# Editing a minibinder against 7-cyano-7-deazaguanine synthase

The target was 7-cyano-7-deazaguanine synthase from Caulobacteraceae.

Target sequence: MDREEGLDHVVLLSGGLDSAAALAFLKANGADARAVFFDYGQPAAAQERKASAAIARHYDAPYEVLSVRHSASVATGELVGRNAFLILAASCFVGPRRKVVVTGIHAGTSYYDCSKAFLTSIAQLMEEQSGGEARLFSPFSDWTKADVASFAKSAQVPVAMTYSCEAGTVPPCGECASCRDRDFL

Starting binder: RGPRVRRLIRRALRELGLPDAEVDERDIFIYLLRFGGEQPRAIVNVHYDLRSYTATLPVTEETAREVEEAR

Predicted complex (target, then binder):
Amino acid sequence: MDREEGLDHVVLLSGGLDSAAALAFLKANGADARAVFFDYGQPAAAQERKASAAIARHYDAPYEVLSVRHSASVATGELVGRNAFLILAASCFVGPRRKVVVTGIHAGTSYYDCSKAFLTSIAQLMEEQSGGEARLFSPFSDWTKADVASFAKSAQVPVAMTYSCEAGTVPPCGECASCRDRDFL
Amino acid sequence: RGPRVRRLIRRALRELGLPDAEVDERDIFIYLLRFGGEQPRAIVNVHYDLRSYTATLPVTEETAREVEEAR
């Protein structure tokens, strides 16, 4: 509730299962949640946008797309600094000044920008620079990928609407890390 | 907030190493996690001194309902 007690929740909605599960979790808890999708030239941008839009519609969540114009090539796989960039961009540009940025990040990945150390550092930066008005929440940060999948099943997350392939192909490439993680579904 | 939720908050603060912290009520967020057939859990998120802390604690059904009624 925006009046006295509630903060707007801004979900980083990439269109994958984890981000869809994060939105579902907030809706199940009655939070005021909106979704943002970022197009920064990633190979899967078109498919991710389609999936994230469908998921946001399914949950009746306000949805917006922010685009980053640049001249670089974005390859599949790890983009160093990606999650820090997306979190801070959501903090700067999406929703009201007082907000909670929400991620579906979980412990099942070994990348630094999915680690507890990363989440602690970026959350502290957000709070210090905003005087506590912009905050970070990652409900699945202590969860395995199996825990996220189990929750998604229990919450009836529409898995068929999600897209996780890093290559952006139709059908999914089957070879990237994200495709292999989806095999757990 | 009701008495069961206040007790939950005190449990969470103790687990987080903040037993004596005076946290603004507006800086405490409680989310429920319900898996069918399992005991409910509460995710308690506390913002204090420009830092964020999160504890996940099992709760009774009565406590879970008190959380839901406060929404």

Every structure and binding outcome here came from computation, and none was measured experimentally.

## 1. N45Y+H47R+L50H+S52Y

In the starting binder, the first baseline, Asn45 touched target Phe137, and His47 hydrogen-bonded to target Glu127 beside Arg135. Binder Leu50 lay against target Glu127, Glu128 and Gly131, while binder Ser52 hardly reached the surface.

With these four edits, the binder was predicted to hold the target less firmly. Its Arg47, His50 and Tyr52 all engaged target Glu127, and its Tyr45 bonded to the target's Leu136 backbone. Repulsion between binder Arg47 and target Arg135 may have outweighed those contacts, but no edit was isolated.

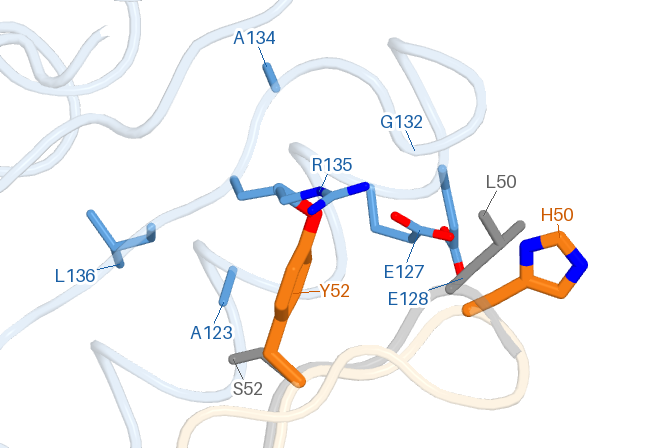
S52Y and L50H near target Glu127, Glu128 and Arg135, with old side chains gray, new ones orange and target residues blue. The close-ups each come from a single predicted structure, whose polar contacts are dashed; the description keeps to bonds found in a majority of the models.

## 2. H47Q

This mutant changed only His47, the second-strand residue touching target Glu127 and Arg135.

Predicted affinity after H47Q stood about level with the baseline's, so histidine stayed. Glutamine still met target Arg135 and bonded to the Gly132 backbone. Binder Ser52 took over hydrogen bonding to target Glu127, and binder Asp27 traded its salt bridge with target Arg135 for a backbone hydrogen bond. These exchanges probably balanced out.

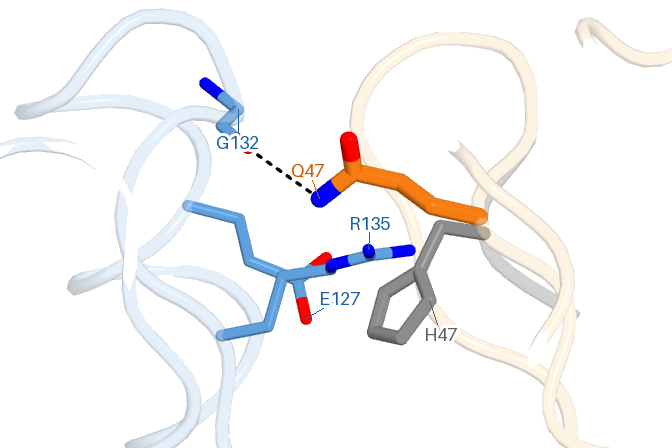
H47Q beside target Glu127, Gly132 and Arg135.

## 3. L32F

Leu32, on the binder's first strand, made a backbone hydrogen bond to target Asn29.

The L32F form gripped the target less tightly in the model. The backbone bond survived, but binder Arg71 lost its hydrogen bond and packing with the Asn29 side chain. The ring added no contact and may have disturbed that arginine.

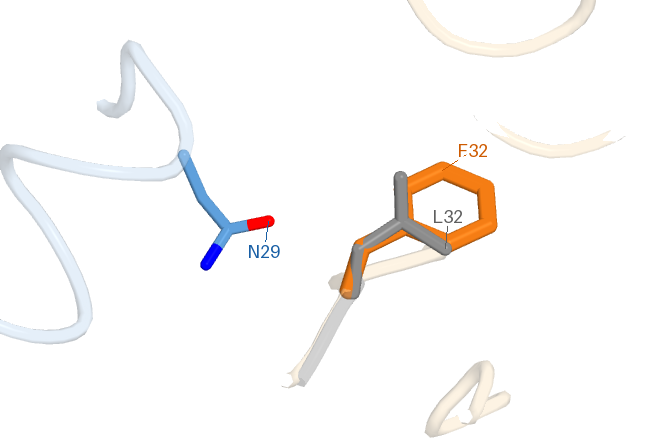
L32F beside target Asn29.

## 4. R71L

The binder's last residue, Arg71, rested against target Asn29, hydrogen-bonding to its side chain and to the backbones of Ala28 and Asn29.

Following R71L, the complex showed impaired computed binding. Leucine still touched Asn29, and binder Leu33 picked up target Phe25. A hydrocarbon side chain cannot donate hydrogen bonds, however, and losing them was the likely cost.

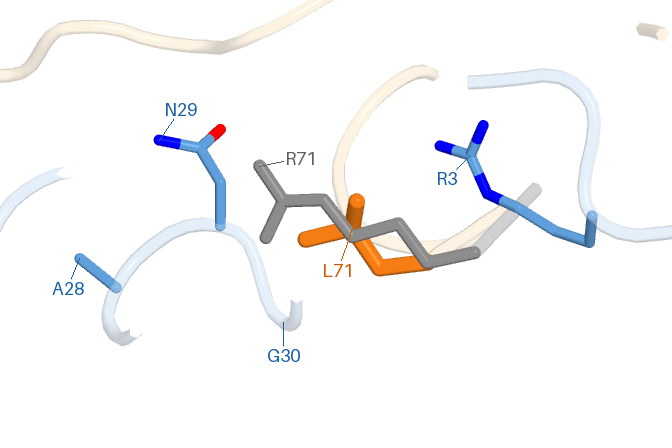
R71L near target Ala28, Asn29 and Gly30.

## 5. L50D

Leu50 reached from a binder loop to target Glu127, Glu128 and Gly131.

With L50D in place, the binder was expected to bind more loosely. Aspartate only grazed Glu127. The shorter side chain gave up packing, and its negative charge probably suited the two glutamates poorly.

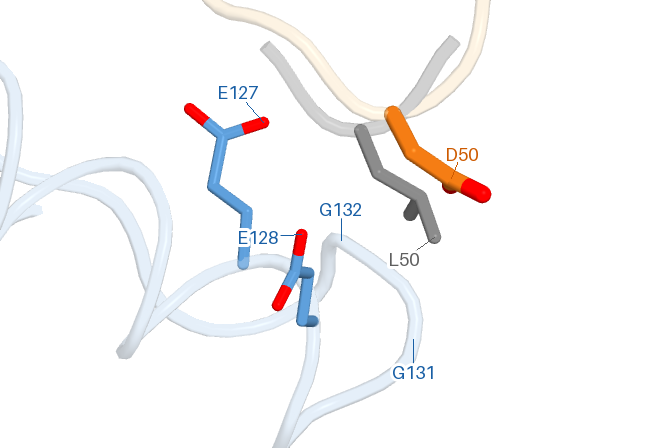
L50D near target Glu127, Glu128 and Gly131.

## 6. I43K

Ile43, on the binder's second strand, sat against target Phe25 and Phe137.

Introduced into the baseline, I43K produced essentially no net change in predicted binding and was not kept. Lysine lay along target Pro139 and Trp143, bonded to the Pro139 backbone and formed a salt bridge with Asp142. These contacts apparently just repaid the lost hydrophobic packing.

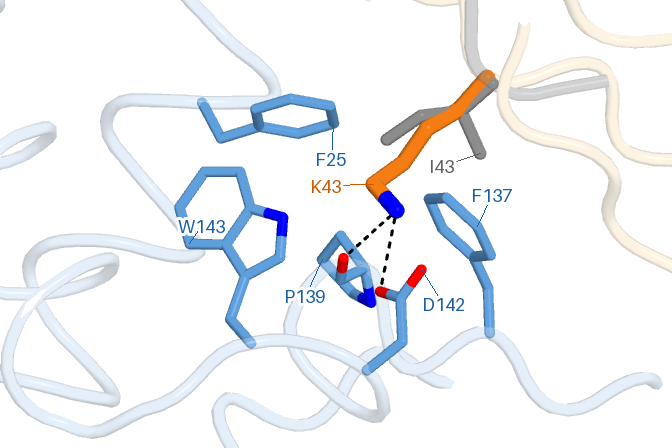
I43K among target Phe25, Phe137, Pro139, Asp142 and Trp143.

## 7. N45W

Further along that strand, binder Asn45 touched only target Phe137.

With N45W, the modelled binder held the target more firmly, and this mutant became the baseline. Tryptophan spread across target Val100, Arg135, Leu136 and Phe137. Its broad ring probably buried a patch of strand surface that the small, polar asparagine had left uncovered.

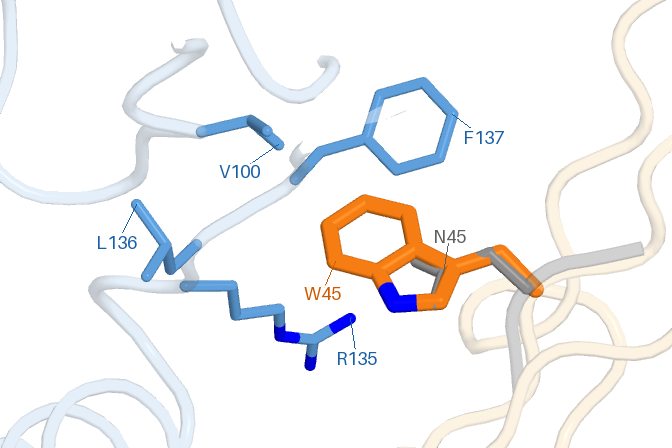
N45W against target Val100, Arg135, Leu136 and Phe137.

## 8. H47K

In the new baseline, binder His47 still bonded to target Glu127 and leaned on Arg135.

Computed affinity after H47K stood far below the baseline's. Lysine lost both interactions and put a positive charge near Arg135, and a new bond from binder Ser52 to target Glu127 did not compensate. Charge repulsion was the likely cause, consistent with the arginine in the first mutant and the tolerance of neutral glutamine.

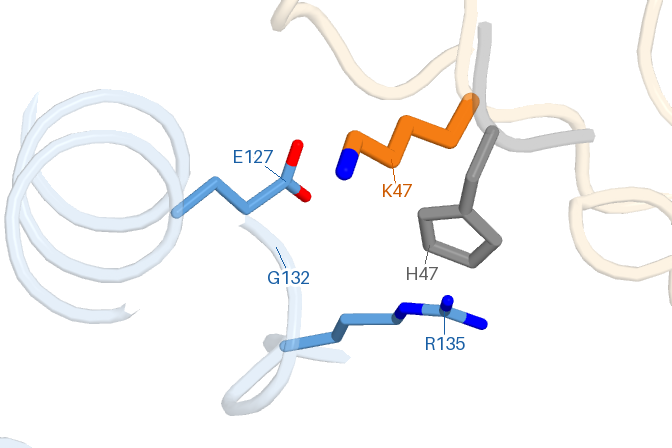
H47K beside target Glu127, Gly132 and Arg135.

## 9. L50M

Binder Leu50 now touched target Gly131 and made a backbone hydrogen bond to Gln124.

The L50M form was predicted to grip about as tightly, and leucine stayed. Methionine kept the Gly131 contact without the Gln124 bond, while binder Leu33 lost contact with target Phe151. Another nonpolar side chain of similar size seemed acceptable where aspartate had not been.

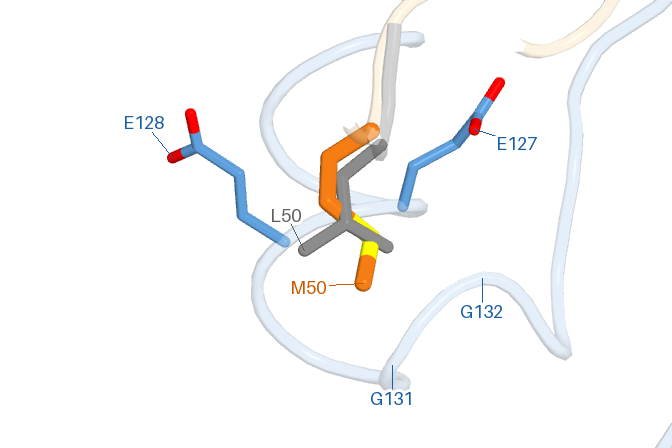
L50M near target Glu127, Glu128 and Gly131.

## 10. I43Q+W45H+L50G+R51K

Binder Ile43 and Trp45 covered the patch around target Phe137. Binder Leu50 met target Gly131 and Gln124, and binder Arg51 only skimmed target Gln124 and Glu127.

Following these edits, the complex showed severely impaired predicted binding. The binder could not be placed reliably, leaving no new contacts to interpret. Removing three hydrophobic side chains together was a plausible cause, though no single edit could be blamed.

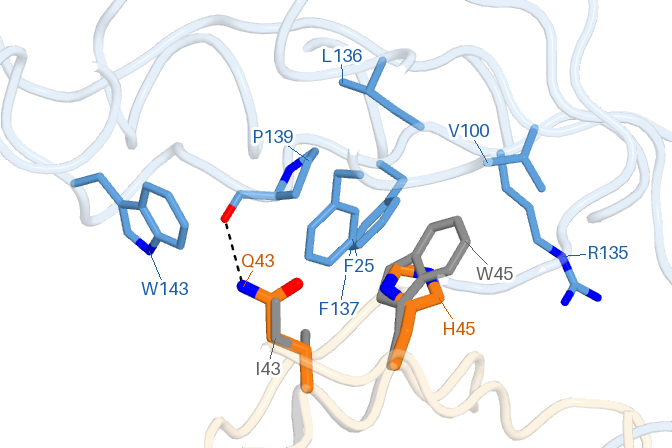
I43Q and W45H with target Phe25, Val100, Arg135 and Phe137.

## 11. F29W

Phe29, on the binder's first strand, rested on target Leu7.

Once F29W was made, the modelled binder bound more loosely. The new ring reached target Arg135 as well as Leu7, and binder Ser52 bonded to target Glu127, but binder Trp45 lost target Leu136. The two tryptophans may have competed for room.

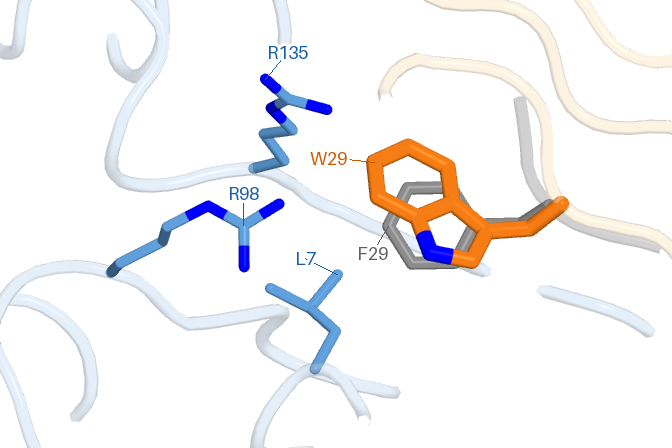
F29W near target Leu7, Arg98 and Arg135.

## 12. L32Y

This edit returned to binder Leu32, whose contact with target Asn29 was a backbone hydrogen bond.

Introduced into the baseline, L32Y produced a loss in predicted binding. As with phenylalanine, the backbone bond persisted while binder Arg71 lost a hydrogen bond to Asn29. The repeat suggested that aromatic bulk here interfered with the arginine.

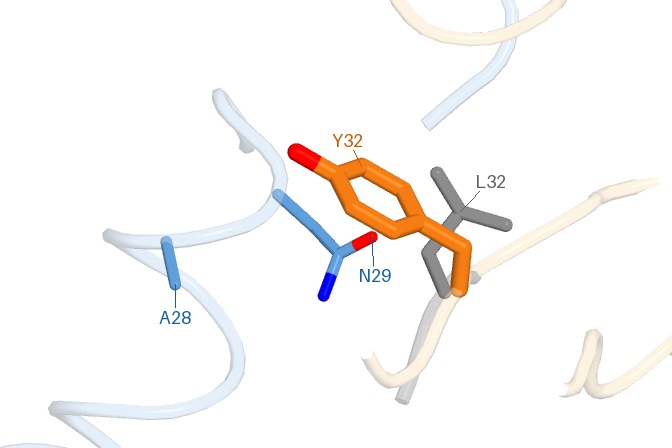
L32Y beside target Ala28 and Asn29.

## 13. Y31Q

Tyr31, on the binder's first strand, hydrogen-bonded to target His9 and nestled among Phe25, Leu26, Asn29 and Phe137.

With Y31Q, the binder was predicted to hold the target far less firmly, and no trustworthy bound arrangement emerged. Glutamine can form hydrogen bonds, but probably could not replace a ring wedged between the target's helix and strands.

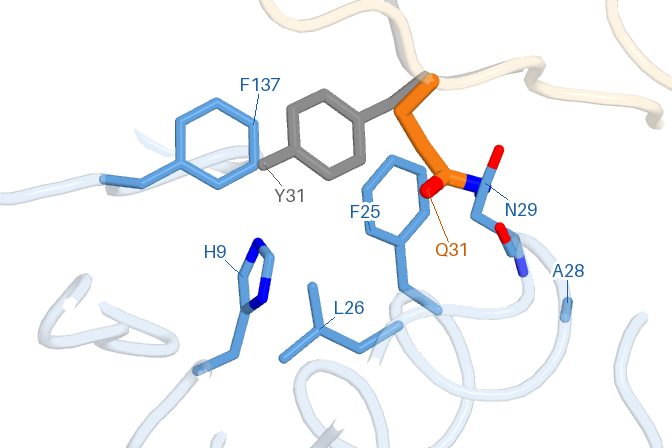
Y31Q laid onto the earlier design's pose, among target His9, Phe25, Leu26, Asn29 and Phe137.

## 14. F35L

Phe35, in the loop after the binder's first strand, touched Phe151 on a target helix.

Predicted affinity after F35L stood above the baseline's, and the edit was carried forward with N45W. Leucine touched the same Phe151, so the contacts did not explain the gain.

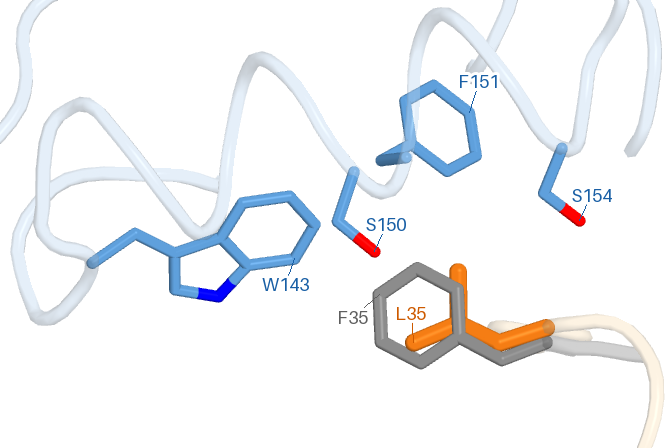
F35L near target Trp143, Ser150, Phe151 and Ser154.

## 15. L33F

Binder Leu33, on the first strand, lay against target Trp143 and Phe151.

The L33F form gripped more tightly in the model and became the baseline. Phenylalanine kept both partners and added target Phe25, while binder Leu35 gained target Trp143 and Asp147. Binder Gly36 moved its backbone bond from target Ser154 to Ser150, and binder Arg71 lost its bond to target Ala28. The ring probably filled this aromatic cluster better than leucine had.

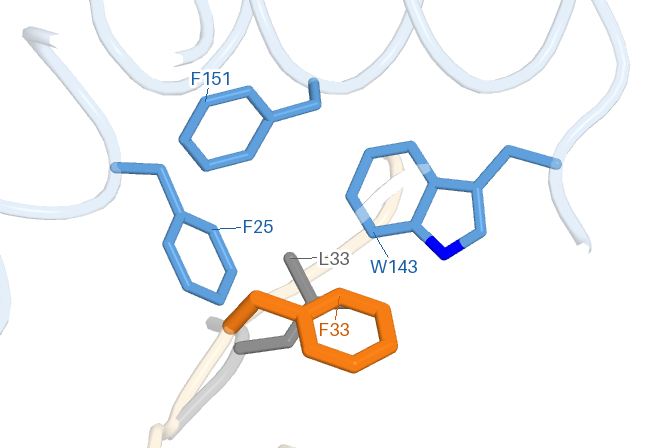
L33F among target Phe25, Trp143 and Phe151.

## 16. D20R+F29H+H47F+T54D

Binder Asp20 and Thr54 had no lasting target contacts. Binder Phe29 touched target Leu7, and binder His47 engaged target Glu127 and Arg135.

Following these edits, the complex showed improved computed binding, and all four were kept. His29 retained target Leu7, and Phe47 lay across target Glu127, Gly132 and Arg135. Arg20 stayed off the interface, while Asp54 approached the like charge of target Asp142. Binder Tyr31 gained target Leu26, Trp45 exchanged target Leu136 for Leu7, and Ser52 added a backbone bond to target Glu127. This resettling may have helped, but no single edit could take credit.

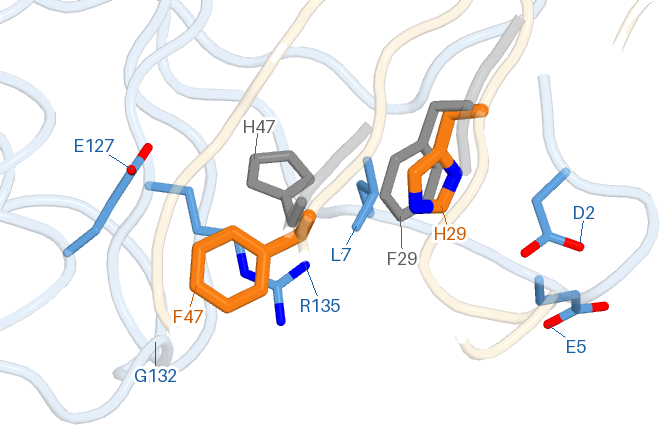
H47F and F29H near target Leu7, Glu127, Gly132 and Arg135.

## 17. R51H

Arg51, on the binder's third strand, now formed a salt bridge with target Glu128.

With R51H in place, the binder was expected to bind much as before, and arginine stayed. Histidine hydrogen-bonded to Glu128 and packed against both it and target Gln124, apparently making up for the salt bridge.

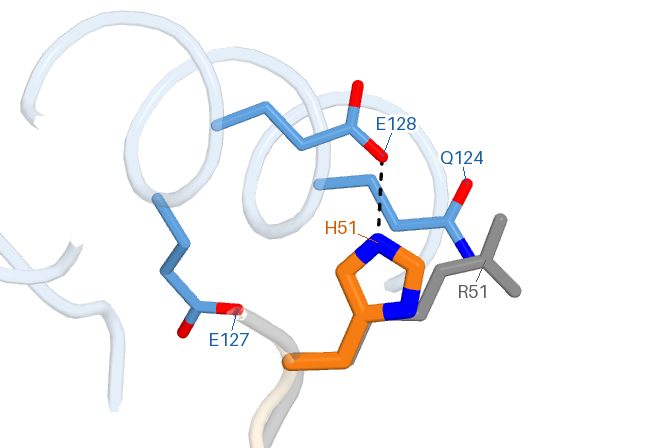
R51H near target Gln124, Glu127 and Glu128.

## 18. F47H

This mutant restored histidine in place of binder Phe47, which touched target Glu127, Gly132 and Arg135.

Introduced into the baseline, F47H produced no appreciable change in predicted binding, so phenylalanine stayed. Histidine hydrogen-bonded to Glu127 and Arg135 and still leaned on the arginine. The tie suggested that H47F alone did not account for the gain in mutant 16.

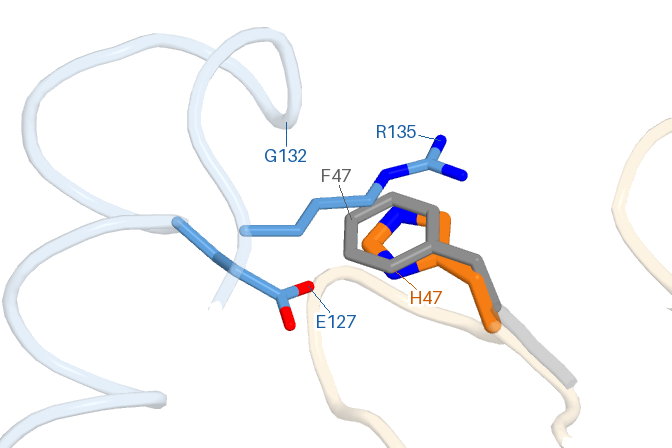
F47H beside target Glu127, Gly132 and Arg135.

## The resulting design and what the target wanted

The best design was mutant 16, carrying D20R+F29H+L33F+F35L+N45W+H47F+T54D. Its predicted binding was far better than the starting binder's, and its interface was modelled with confidence.

Final binder: RGPRVRRLIRRALRELGLPRAEVDERDIHIYLFRLGGEQPRAIVWVFYDLRSYDATLPVTEETAREVEEAR

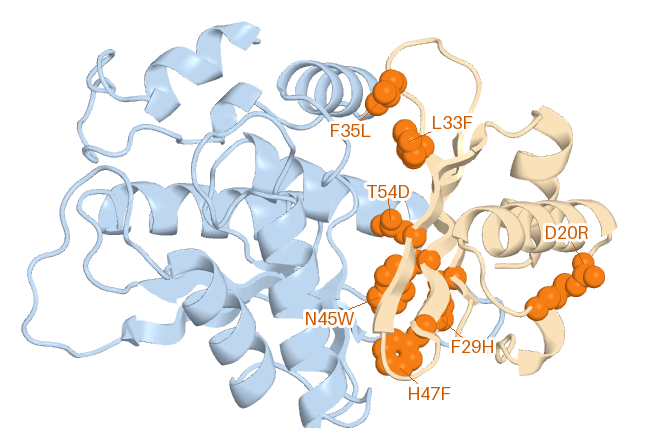
The whole final complex, with the target pale blue, the binder pale orange and side chains that differ from the start as orange spheres.

The predictions favored an aromatic core on the binder's strands: Tyr31 against target His9, Phe25 and Phe137, Phe33 among target Phe25, Trp143 and Phe151, and Trp45 over target Val100, Arg135 and Phe137. Around that core, they preferred leucine to phenylalanine at binder position 35, and arginine at 71 to hydrogen-bond with target Asn29. Binder position 47 accepted histidine, glutamine or phenylalanine, and 50 accepted leucine or methionine. Positions 43 and 51 tolerated swaps that supplied replacement contacts.

The changes to avoid, by the same predictions, were positive charge at binder position 47 beside target Arg135, negative charge at 50 beside target Glu127 and Glu128, and loss of the ring at 31. Larger rings paid off at binder positions 33 and 45, but tryptophan at 29 and aromatics at 32 were disfavored, probably because they unsettled neighbors that already made useful contacts.